# Side-chain swaps in a nanobody against a putative N-glycosylase/DNA lyase

The surface covered by this nanobody combined a helix near the target's N terminus with loops from much later in the chain. It offered aromatic rings to pack against, acidic side chains to pair with, and exposed backbone for hydrogen bonding. The target was a putative N-glycosylase/DNA lyase from the Rhizobium/Agrobacterium group.

Target sequence: MSSVRERLERAVVTIYSDVEERAFSVPVATEERLLWKEFSCCVLSSQVPYPLAVAAADAIDREDVLLSDPSDETEERLVSILSAPLNVDGSFRRYRFPASRGRQLAAARIAISDHTGTLGNLLKTNQDPVSLRLWFVKNTLGMGPKQASMFLRNCGVSYDLAVLDRHVLEFMTRMGLCSDTQSSISTMPAYYKRETTLRYYANNLGAAVGLIDWAIWIVMRMFNKTETGSF

Starting nanobody: DVQLQASGGGSVQAGGSLRLSCVASQNISGVNLMGWYRQVPGSQRERVALISGGSTNYAGSVEGRFTISRDNAKNSIYLQMNNLKPEDSAVYYCRARFSGNYWGQGTQVTVSS

Predicted structure:
Amino acid sequence: MSSVRERLERAVVTIYSDVEERAFSVPVATEERLLWKEFSCCVLSSQVPYPLAVAAADAIDREDVLLSDPSDETEERLVSILSAPLNVDGSFRRYRFPASRGRQLAAARIAISDHTGTLGNLLKTNQDPVSLRLWFVKNTLGMGPKQASMFLRNCGVSYDLAVLDRHVLEFMTRMGLCSDTQSSISTMPAYYKRETTLRYYANNLGAAVGLIDWAIWIVMRMFNKTETGSF
Amino acid sequence: DVQLQASGGGSVQAGGSLRLSCVASQNISGVNLMGWYRQVPGSQRERVALISGGSTNYAGSVEGRFTISRDNAKNSIYLQMNNLKPEDSAVYYCRARFSGNYWGQGTQVTVSS
């Protein structure tokens, strides 16, 4: 019988083809509304289940707050939207961090306005993906290395960056690519080191790191549901 | 609409080399997902090589023999194929993502023993 490692890797390789096809089928996001929706979703997903972060980003998008000129009221409007109940698949839930995430998004909106004016303009500067990620990490509150990597991947800007969420990190531990499981990596030097390890693994499978980590995420989410029951 | 024109196929003896070219009708400097695929009749199209941003990736069967590259000034994607084997015979298709997924028309590569 195949080991758990062998079965997980086989599942990842199988899923990878579907992820690659989806990446080719999804256009690079260039419309400012879509960019802010994705950006806000990435910020809002920190320590929050992804479906709730999506619902929160949708609520902000419906109010056009991040597409409007920033003002002294921007943060208060964001906090108000985030404090209201959100509809997540037919159930109403509360967003966990409305004050801090409202502040982070308001600050990010101002940072973009002061720098390139729009997210679209920033992404057109032709910086390499590593430099672009570093800019977001240094200059936008709420964008750690994982969130910035996820934003650039989900917008179709780069597949050279890994999104090292807890599922991907757990996979790396189970595969013997690292010695212990961490739930997150918050510094750029440590993030880059772990990303480099995953990139070597991906290259050995003939896969892009930013796409195989997506396949890994899918597989590990299903694996953890099966092993532990309902989540 | 984007058009991709593939060329450079042909017949060659085993051990030989070919260079495939794919010229895009639009600027490729902002395109970050491009590749070459091949298909033998009766089989699924398979990935040969991929450029994903600044990285290149290859199928195991062509690693070390094939090199994918791009020239943004010429709006072109290339596949240098060295040490060709009869198993490399196929129709080769370039692929690129612009506003959507686009395929070239294919170019036949035939490697004889």
């Amino acid at each position: 019988m195949s080991s758990v490692r062998e079965r997980l890797e086989r599942a990842v390789v199988t899923i990878y083809s579907d992820v690659e096809e989806r990446a080719f089928s999804v256009p690079v996001a260039t419309e400012e509304r879509l960019l802010w929706k994705e950006f806000s979703c990435c910020v809002l997903s920190s320590q929050v289940p992804y479906p709730l972060a999506v619902a929160a980003a949708d609520a902000i998008d419906r109010e056009d707050v991040l597409l409007s000129d920033p003002s002294d009221e921007t943060e208060e409007r964001l906090v108000s939207i985030l404090s209201a109940p959100l509809n997540v698949d037919g159930s109403f839930r509360r967003y966990r961090f409305p004050a801090s995430r409202g502040r982070q998004l308001a600050a990010a909106r101002i940072a973009i306005s002061d720098h390139t004016g729009t997210l679209g303009n920033l992404l057109k500067t032709n910086q390499d993906p590593v430099s672009l990620r570093l800019w977001f990490v240094k200059n936008t509150l709420g964008m750690g290395p994982k969130q910035a990597s996820m934003f650039l991947r989900n917008c179709g800007v780069s597949y050279d960056l890994a999104v090292l969420d807890r599922h991907v990190l757990e996979f790396m531990t189970r595969m013997g690519l690292c010695s212990d499981t961490q739930s997150s990596i918050s510094t750029m030097p440590a993030y880059y080191k772990r990303e480099t390890t995953l990139r070597y693994y991906a290259n050995n499978l003939g896969a892009a790191v930013g796409l195989i980590d997506w396949a890994i995420w899918i597989v590990m989410r299903m694996f953890n549901k099966t092993e532990t029951g309902s989540f | 609409d984007v058009q991709l024109q593939a060329s450079g196929g042909g017949s060659v003896q085993a051990g030989g080399s070919l260079r495939l070219s794919c010229v895009a009708s639009q600027n490729i400097s902002g395109v970050n997902l491009m590749g070459w695929y091949r298909q033998v009749p009766g089989s699924q199209r398979e990935r040969v090589a991929l450029i994903s941003g600044g990285s290149t990736n290859y199928a195991g069967s062509v690693e070390g023999r094939f090199t994918i590259s791009r020239d943004n000034a010429k709006n072109s994607i290339y596949l240098q194929m060295n040490n060709l084997k009869p198993e490399d015979s196929a129709v080769y298709y370039c692929r690129a993502r612009f506003s959507g997924n686009y395929w070239g028309q294919g170019t036949q590569v035939t490697v004889s023993s």

All structures and binding outcomes described here came from computation, and none was measured. Residues are numbered sequentially along each chain, without an antibody numbering scheme. Each mutant was made from the best design so far, called the parent sequence. Swaps and CDR loops belong to the binder, and target residues are identified as such.

1. N32L+L50I+N57S altered CDR1 and CDR2. Asn32 had hydrogen-bonded to the backbone of target Gly156 and Val157, Leu50 had rested against target Phe24, and Asn57 had only grazed target Asn203, Ala207 and Ala208. In this mutant, predicted target binding was greatly diminished, and the parent sequence stayed. No reliable binding arrangement emerged. Leucine cannot make asparagine's side-chain hydrogen bonds, but any of the swaps could have been responsible.

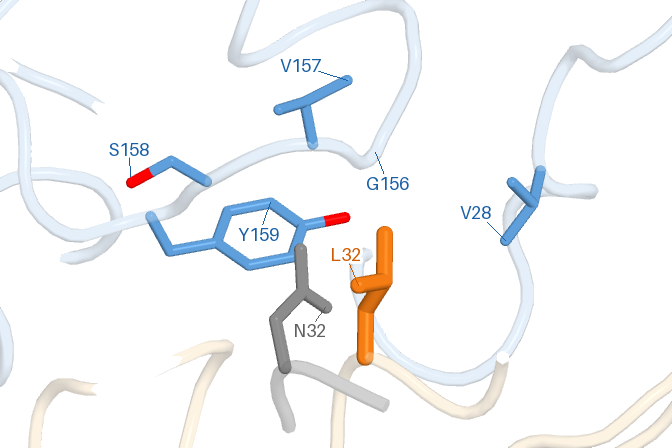
The N32L swap near target Val28 and Gly156 to Tyr159, with the old side chain gray, the new one orange and target residues blue. In every panel, a dashed line is a polar contact in that particular model; the text counts only contacts that most of the models share.

2. G54K+R97I+S99M reached into CDR3, where Arg97 had hydrogen-bonded to the backbone of target Ala23, Val26 and Gly156 and lain against target Phe24 and Tyr159. Ser99 had brushed target Pro27, and the Gly54 backbone in CDR2 had bonded to target Asp160. This variant was predicted to engage the target far less strongly than the parent sequence did, and was dropped. Its placement was uncertain. Losing arginine's hydrogen-bond donors was a plausible cause, though not an isolated one.

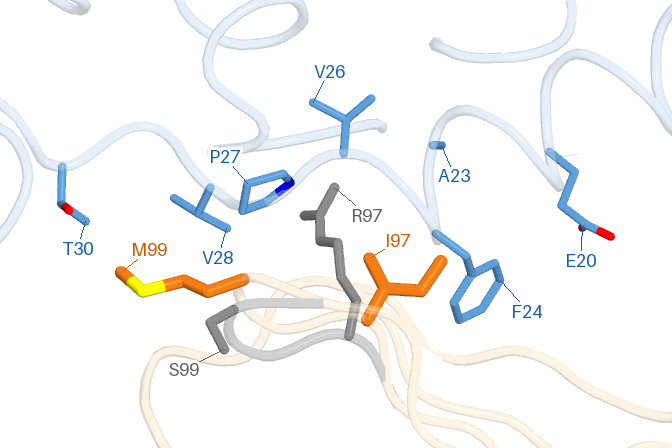
R97I and S99M overlaid on the parent's pose, near target Glu20, Ala23, Phe24, Val26 and Pro27.

3. L33G+L50R+G53Y replaced two leucines and a glycine. Leu33 in CDR1 had nestled against target Ala23, Phe24 and Tyr159, Leu50 had shared target Phe24, and Gly53 had scarcely reached target Asp160. The computed change in binding was a large decrease, and the mutant was set aside without a dependable structure. Removing one leucine side chain and making the other charged may have stripped nonpolar cover from the target's rings.

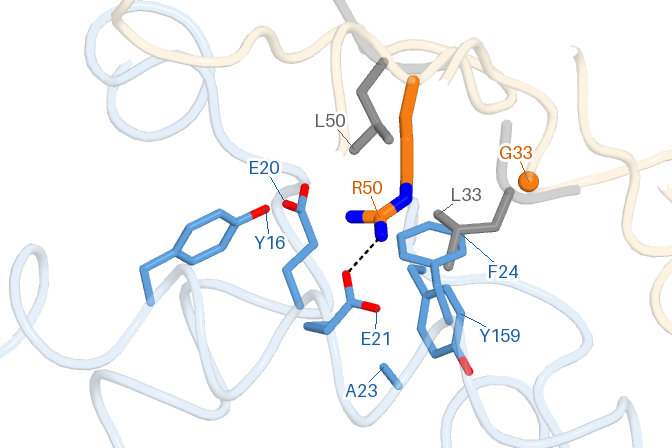
L50R and L33G beside target Tyr16, Glu20, Glu21, Ala23, Phe24 and Tyr159.

4. G53H+N57Q+R97Y changed two lightly engaged CDR2 residues along with Arg97, which had bridged the target's helix and the loop bearing its Tyr159. Under these swaps, the interface was predicted to become much weaker, so none was kept. The binder shifted: His53 met target Val28, Gln57 met target Asp160 and Ala208, and Tyr97 lay against target Phe24 and Ser25 without arginine's hydrogen bonds. Asn32 also lost its hold on target Val157. The new packing apparently could not make up for the missing polar contacts.

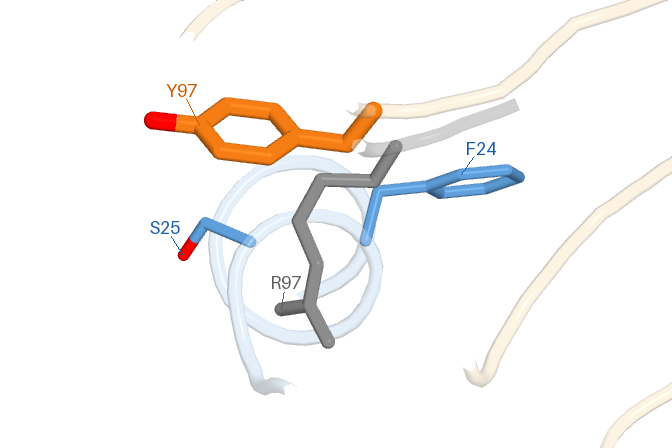
R97Y beside target Phe24 and Ser25, with the parent overlaid on the mutant's pose.

5. L33V shortened the CDR1 side chain that had touched target Ala23, Phe24 and Tyr159. Modeling suggested that the binder lost much of its affinity, and leucine was retained. The mutant could not be placed with confidence. Valine is also hydrophobic but branches closer to the backbone, so this position probably depended on leucine's reach and shape as well as its nonpolar character.

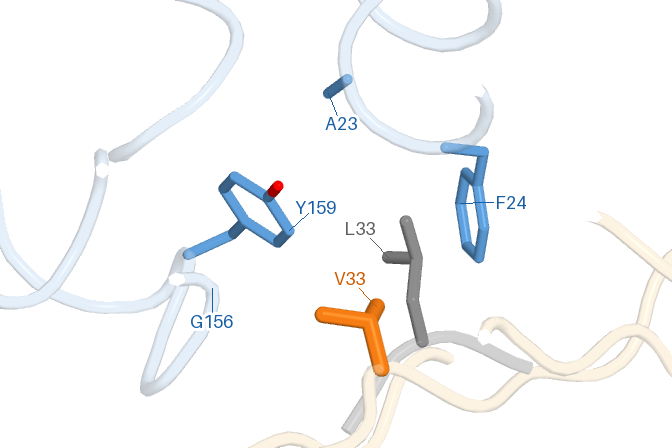
L33V among target Ala23, Phe24, Gly156 and Tyr159.

6. R95K exchanged one basic residue for another in CDR3, where Arg95 had formed a salt bridge with target Glu21 and leaned on target Phe24. Predicted binding was sharply diminished, and the swap was discarded. No trustworthy complex was available to inspect. Since lysine kept the charge, the likely missing feature was arginine's flat guanidinium group, which can pair with a carboxylate while lying against a ring.

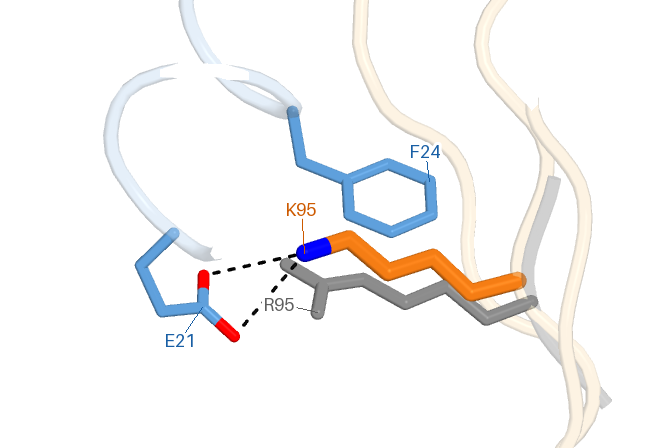
R95K with target Glu21 and Phe24.

7. R97N put a short, neutral amide in place of the arginine that had contacted target Ala23, Phe24, Val26, Gly156 and Tyr159. The variant was expected to engage the target less strongly than the parent sequence did, and was not adopted. Asn97 still bonded to the backbone of target Ala23 and Val26 and touched target Phe24, but no longer reached target Gly156 or Tyr159. Keeping part of the network may explain why this loss was milder than the preceding ones.

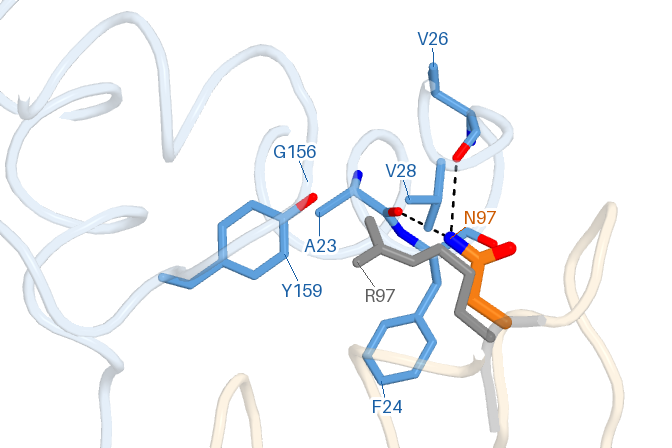
R97N among target Ala23, Phe24, Val26, Val28, Gly156 and Tyr159.

8. G54S added a small hydroxyl side chain in CDR2, where the glycine backbone had hydrogen-bonded to target Asp160. The computed change in binding was essentially none, and the parent sequence stood. Ser54 kept that bond and added a side-chain bond to the same aspartate, while Arg97 lost its bond to target Val26. These changes may have offset each other, or the new bond may have been worth little more than those to water that it replaced.

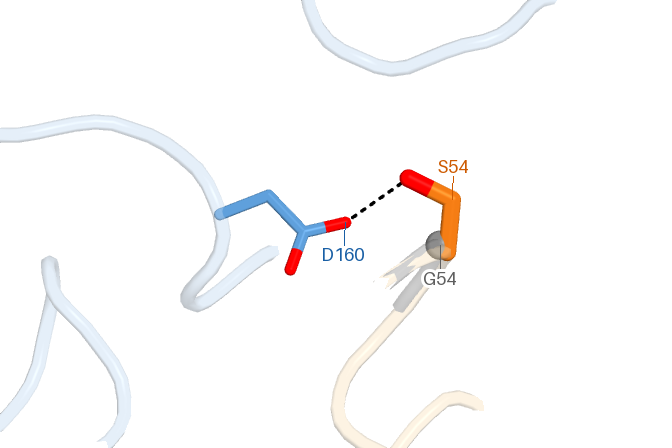
G54S next to target Asp160.

9. G54Y+N57H+R97I introduced rings at Gly54, beside target Asp160, and at Asn57, at the fringe of target Ala207 and Ala208. It also replaced the arginine lying against target Phe24 and Tyr159. The interface was predicted to become far weaker, and the mutant, which had no well-defined pose, was rejected. It shared R97I with mutant 2, again suggesting a need for hydrogen bonding there, although the added CDR2 bulk could also have contributed.

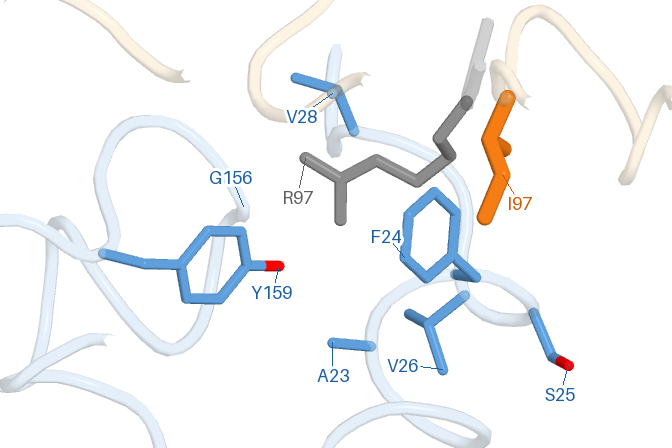
R97I overlaid on the parent's pose, near target Ala23, Phe24, Val26, Gly156 and Tyr159.

10. S52E placed an acid in CDR2, where serine had sat against target Tyr159. Modeling indicated a large loss of affinity, and Ser52 stayed. The new contacts could not be assigned reliably. With target Asp160 close by, charge repulsion was a reasonable explanation, as was the cost of partly burying a carboxylate.

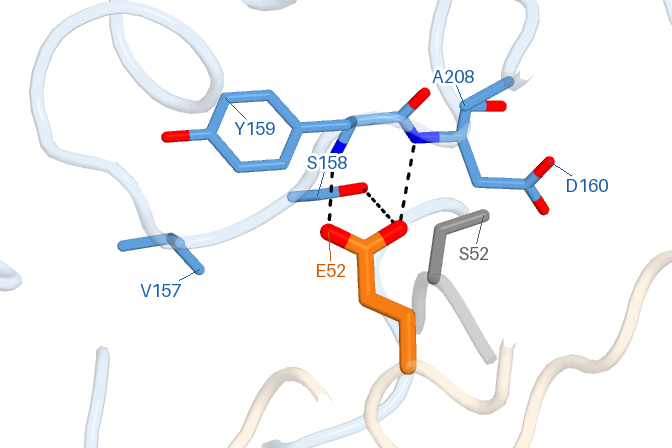
S52E near target Val157, Ser158, Tyr159, Asp160 and Ala208.

11. N57V made a CDR2 position nonpolar where asparagine had only skimmed target Asn203, Ala207 and Ala208. Predicted target binding was enhanced, and this mutant became the parent sequence. Val57 settled against target Gly206 and Ala207, although Arg97 gave up its bond to target Val26. A compact hydrophobic group probably suited these small target residues better than an amide with no hydrogen-bond partner among them.

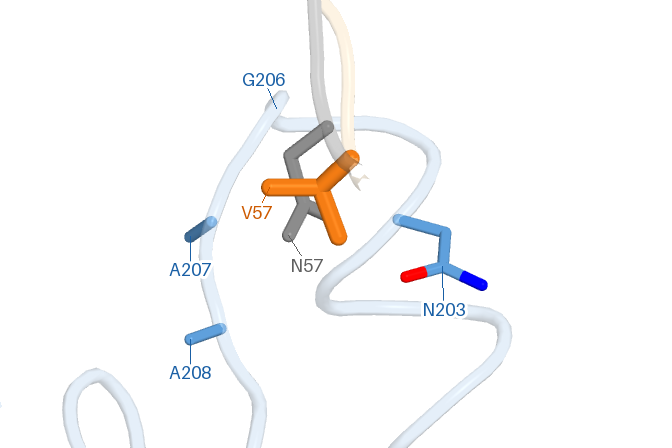
N57V beside target Asn203, Gly206, Ala207 and Ala208.

12. R95N, made with Val57 in place, removed both charge and length from the residue that had paired with target Glu21 and touched target Phe24. The variant was predicted to engage the target much less strongly than the parent sequence did, so Arg95 remained. No convincing pose was found. Together with R95K, this suggested that neither charge alone nor a polar amide could stand in for arginine.

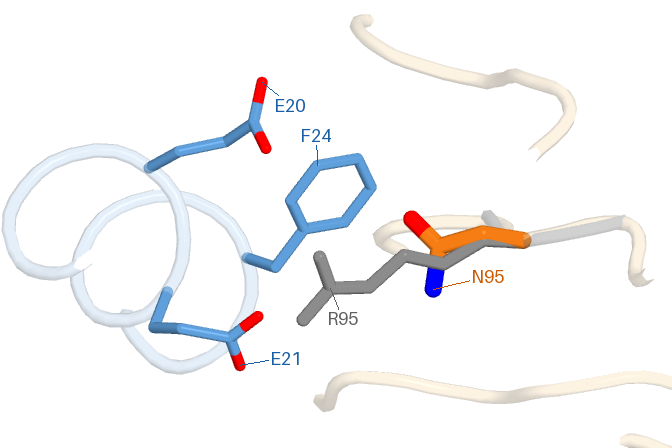
R95N overlaid on the parent's pose, with target Glu20, Glu21 and Phe24.

13. L33W+L50M+G53S changed both leucines that had flanked target Phe24, plus the glycine near target Asp160. The computed change in binding was a steep decrease, and the swaps were abandoned. Trp33 contacted target Phe24, Tyr159 and Ala208 but not target Ala23, Met50 stayed on target Phe24, and Ser53 grazed target Asp128 and Pro129. Arg97 regained its bond to target Val26, but Tyr37, Arg47 and Asn101 lost contacts with target Glu20, Tyr16 and Phe24, respectively. The bulky indole may have disturbed the surrounding fit, though it was not tested alone.

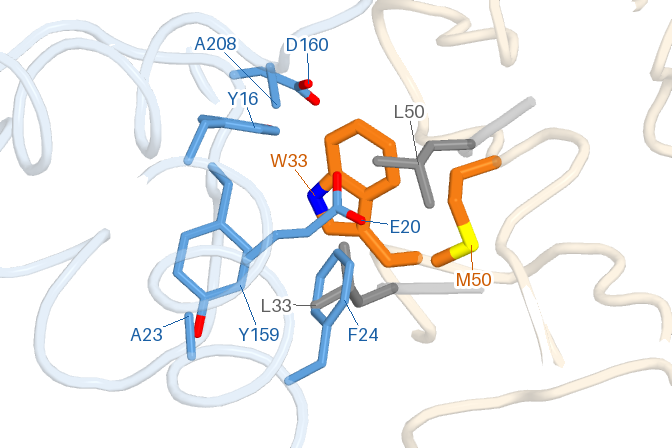
L33W and L50M near target Glu20, Ala23, Phe24, Tyr159 and Ala208.

14. M34W+S55Y+A59Y brought large aromatic residues into CDR1 and CDR2. Met34 had made marginal contact with target Phe24, Ser55 had hydrogen-bonded to target Asp160, and Ala59 had lacked a consistent partner. Under these swaps, the interface was expected to become much weaker, and the parent sequence was unchanged. Without a credible complex, the cause remained open. Crowding within the nanobody and loss of the serine's bond were both possible.

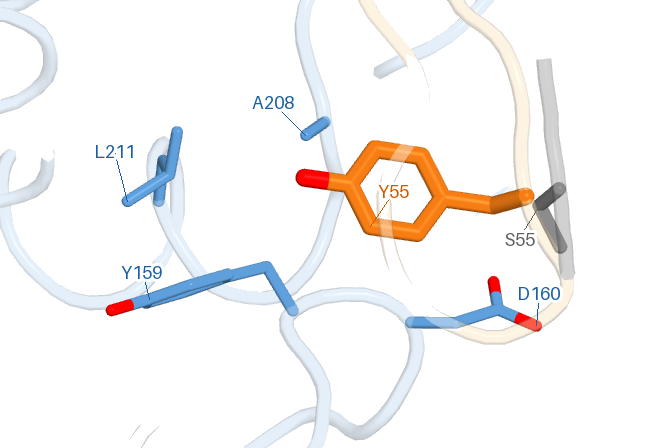
S55Y near target Tyr159, Asp160, Ala208 and Leu211.

15. N32S+G53N+V57Q altered Asn32, bonded to the backbone of target Gly156 and Val157; Gly53, just within reach of target Asp160; and Val57, seated on target Gly206 and Ala207. Modeling suggested that the binder retained about the same affinity, and the parent sequence was kept. Ser32 held only the bond to target Gly156, while Asn53 bonded to target Val157 and Ser158 and touched target Pro129. Gln57 lay along target Gly206, Ala207 and Ala208. The contacts gained at position 53 may have compensated for losses elsewhere.

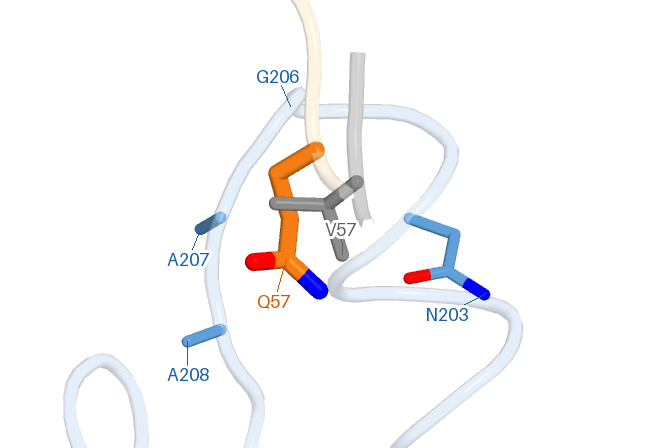
V57Q beside target Asn203, Gly206, Ala207 and Ala208.

16. G30S+S52L+T56G changed Gly30 in CDR1 and Thr56 in CDR2, neither in lasting contact with the target, along with Ser52, which by now only brushed target Tyr159, Asp160 and Ala208. Predicted binding was enhanced, and all three swaps entered the parent sequence. Leu52 packed against target Ala208, while Ser30 and Gly56 remained unengaged. Arg47 and Leu50 gained packing with target Glu20, as did Arg97 with target Val28. Hydrogen bonds from Asn32 to target Gly156 and from Tyr37 to target Glu20 disappeared, along with Arg47's contact with target Tyr16. Leucine's nonpolar contact was a plausible contributor, but the other swaps could have helped by reshaping the loops.

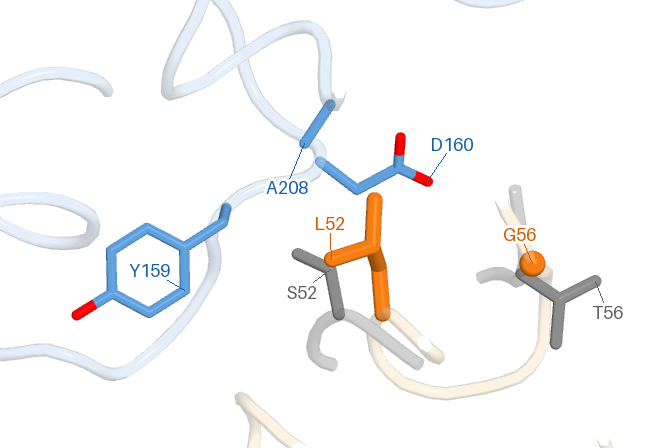
S52L and T56G near target Tyr159, Asp160 and Ala208.

17. L33Q+L50D+R97Y replaced residues that had all touched target Phe24. Leu33 had also met target Ala23 and Tyr159, Leu50 had met target Glu20, and Arg97 had hydrogen-bonded to target Ala23 and Tyr159. The variant was predicted to engage the target far less strongly than the parent sequence did, and was not carried forward. Its binding geometry was unresolved. Polar replacements for the leucines probably suited the aromatic patch poorly, and Asp50 may have repelled target Glu20, but neither effect could be separated from the loss of Arg97.

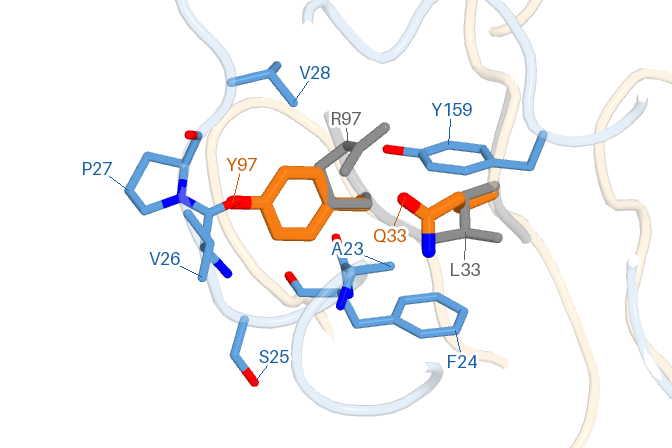
R97Y and L33Q overlaid on the parent's pose, near target Ala23 to Val28 and Tyr159.

The best design was mutant 16, which carried G30S+S52L+T56G+N57V relative to the start. It was predicted to bind far better than the starting nanobody, and its interface was modeled with confidence.

Final nanobody: DVQLQASGGGSVQAGGSLRLSCVASQNISSVNLMGWYRQVPGSQRERVALILGGSGVYAGSVEGRFTISRDNAKNSIYLQMNNLKPEDSAVYYCRARFSGNYWGQGTQVTVSS

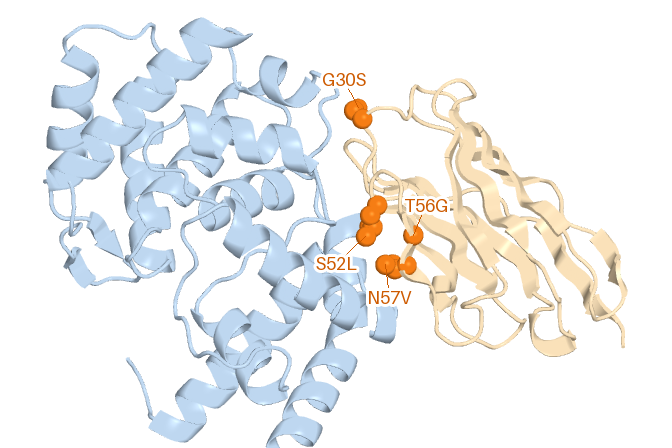
The whole final complex, with the target pale blue, the binder pale orange and side chains that differ from the start as orange spheres.

Against this target, the predictions favored a binder that surrounded target Phe24 with Leu33, Leu50, Arg95, Arg97 and Asn101. Single swaps supported leucine at position 33, arginine at 95 for pairing with target Glu21, and arginine at 97 for reaching from the backbone of target Ala23 to target Tyr159. The case for Leu50 was less direct, because it was only changed in combination. Framework Arg47, never swapped, supplied a salt bridge to target Glu20, and Asn32 held the backbone of target Val157.

The predicted gains came with CDR2 packing against target Gly206 to Ala208, through valine at position 57 and, less certainly, leucine at 52. Small polar residues at positions 32, 53 and 54 could be tolerated but brought no clear benefit. The predictions argued against an acid at position 52, against combinations that put bulky or polar residues in place of the central leucines, and against even conservative swaps of Leu33 or Arg95.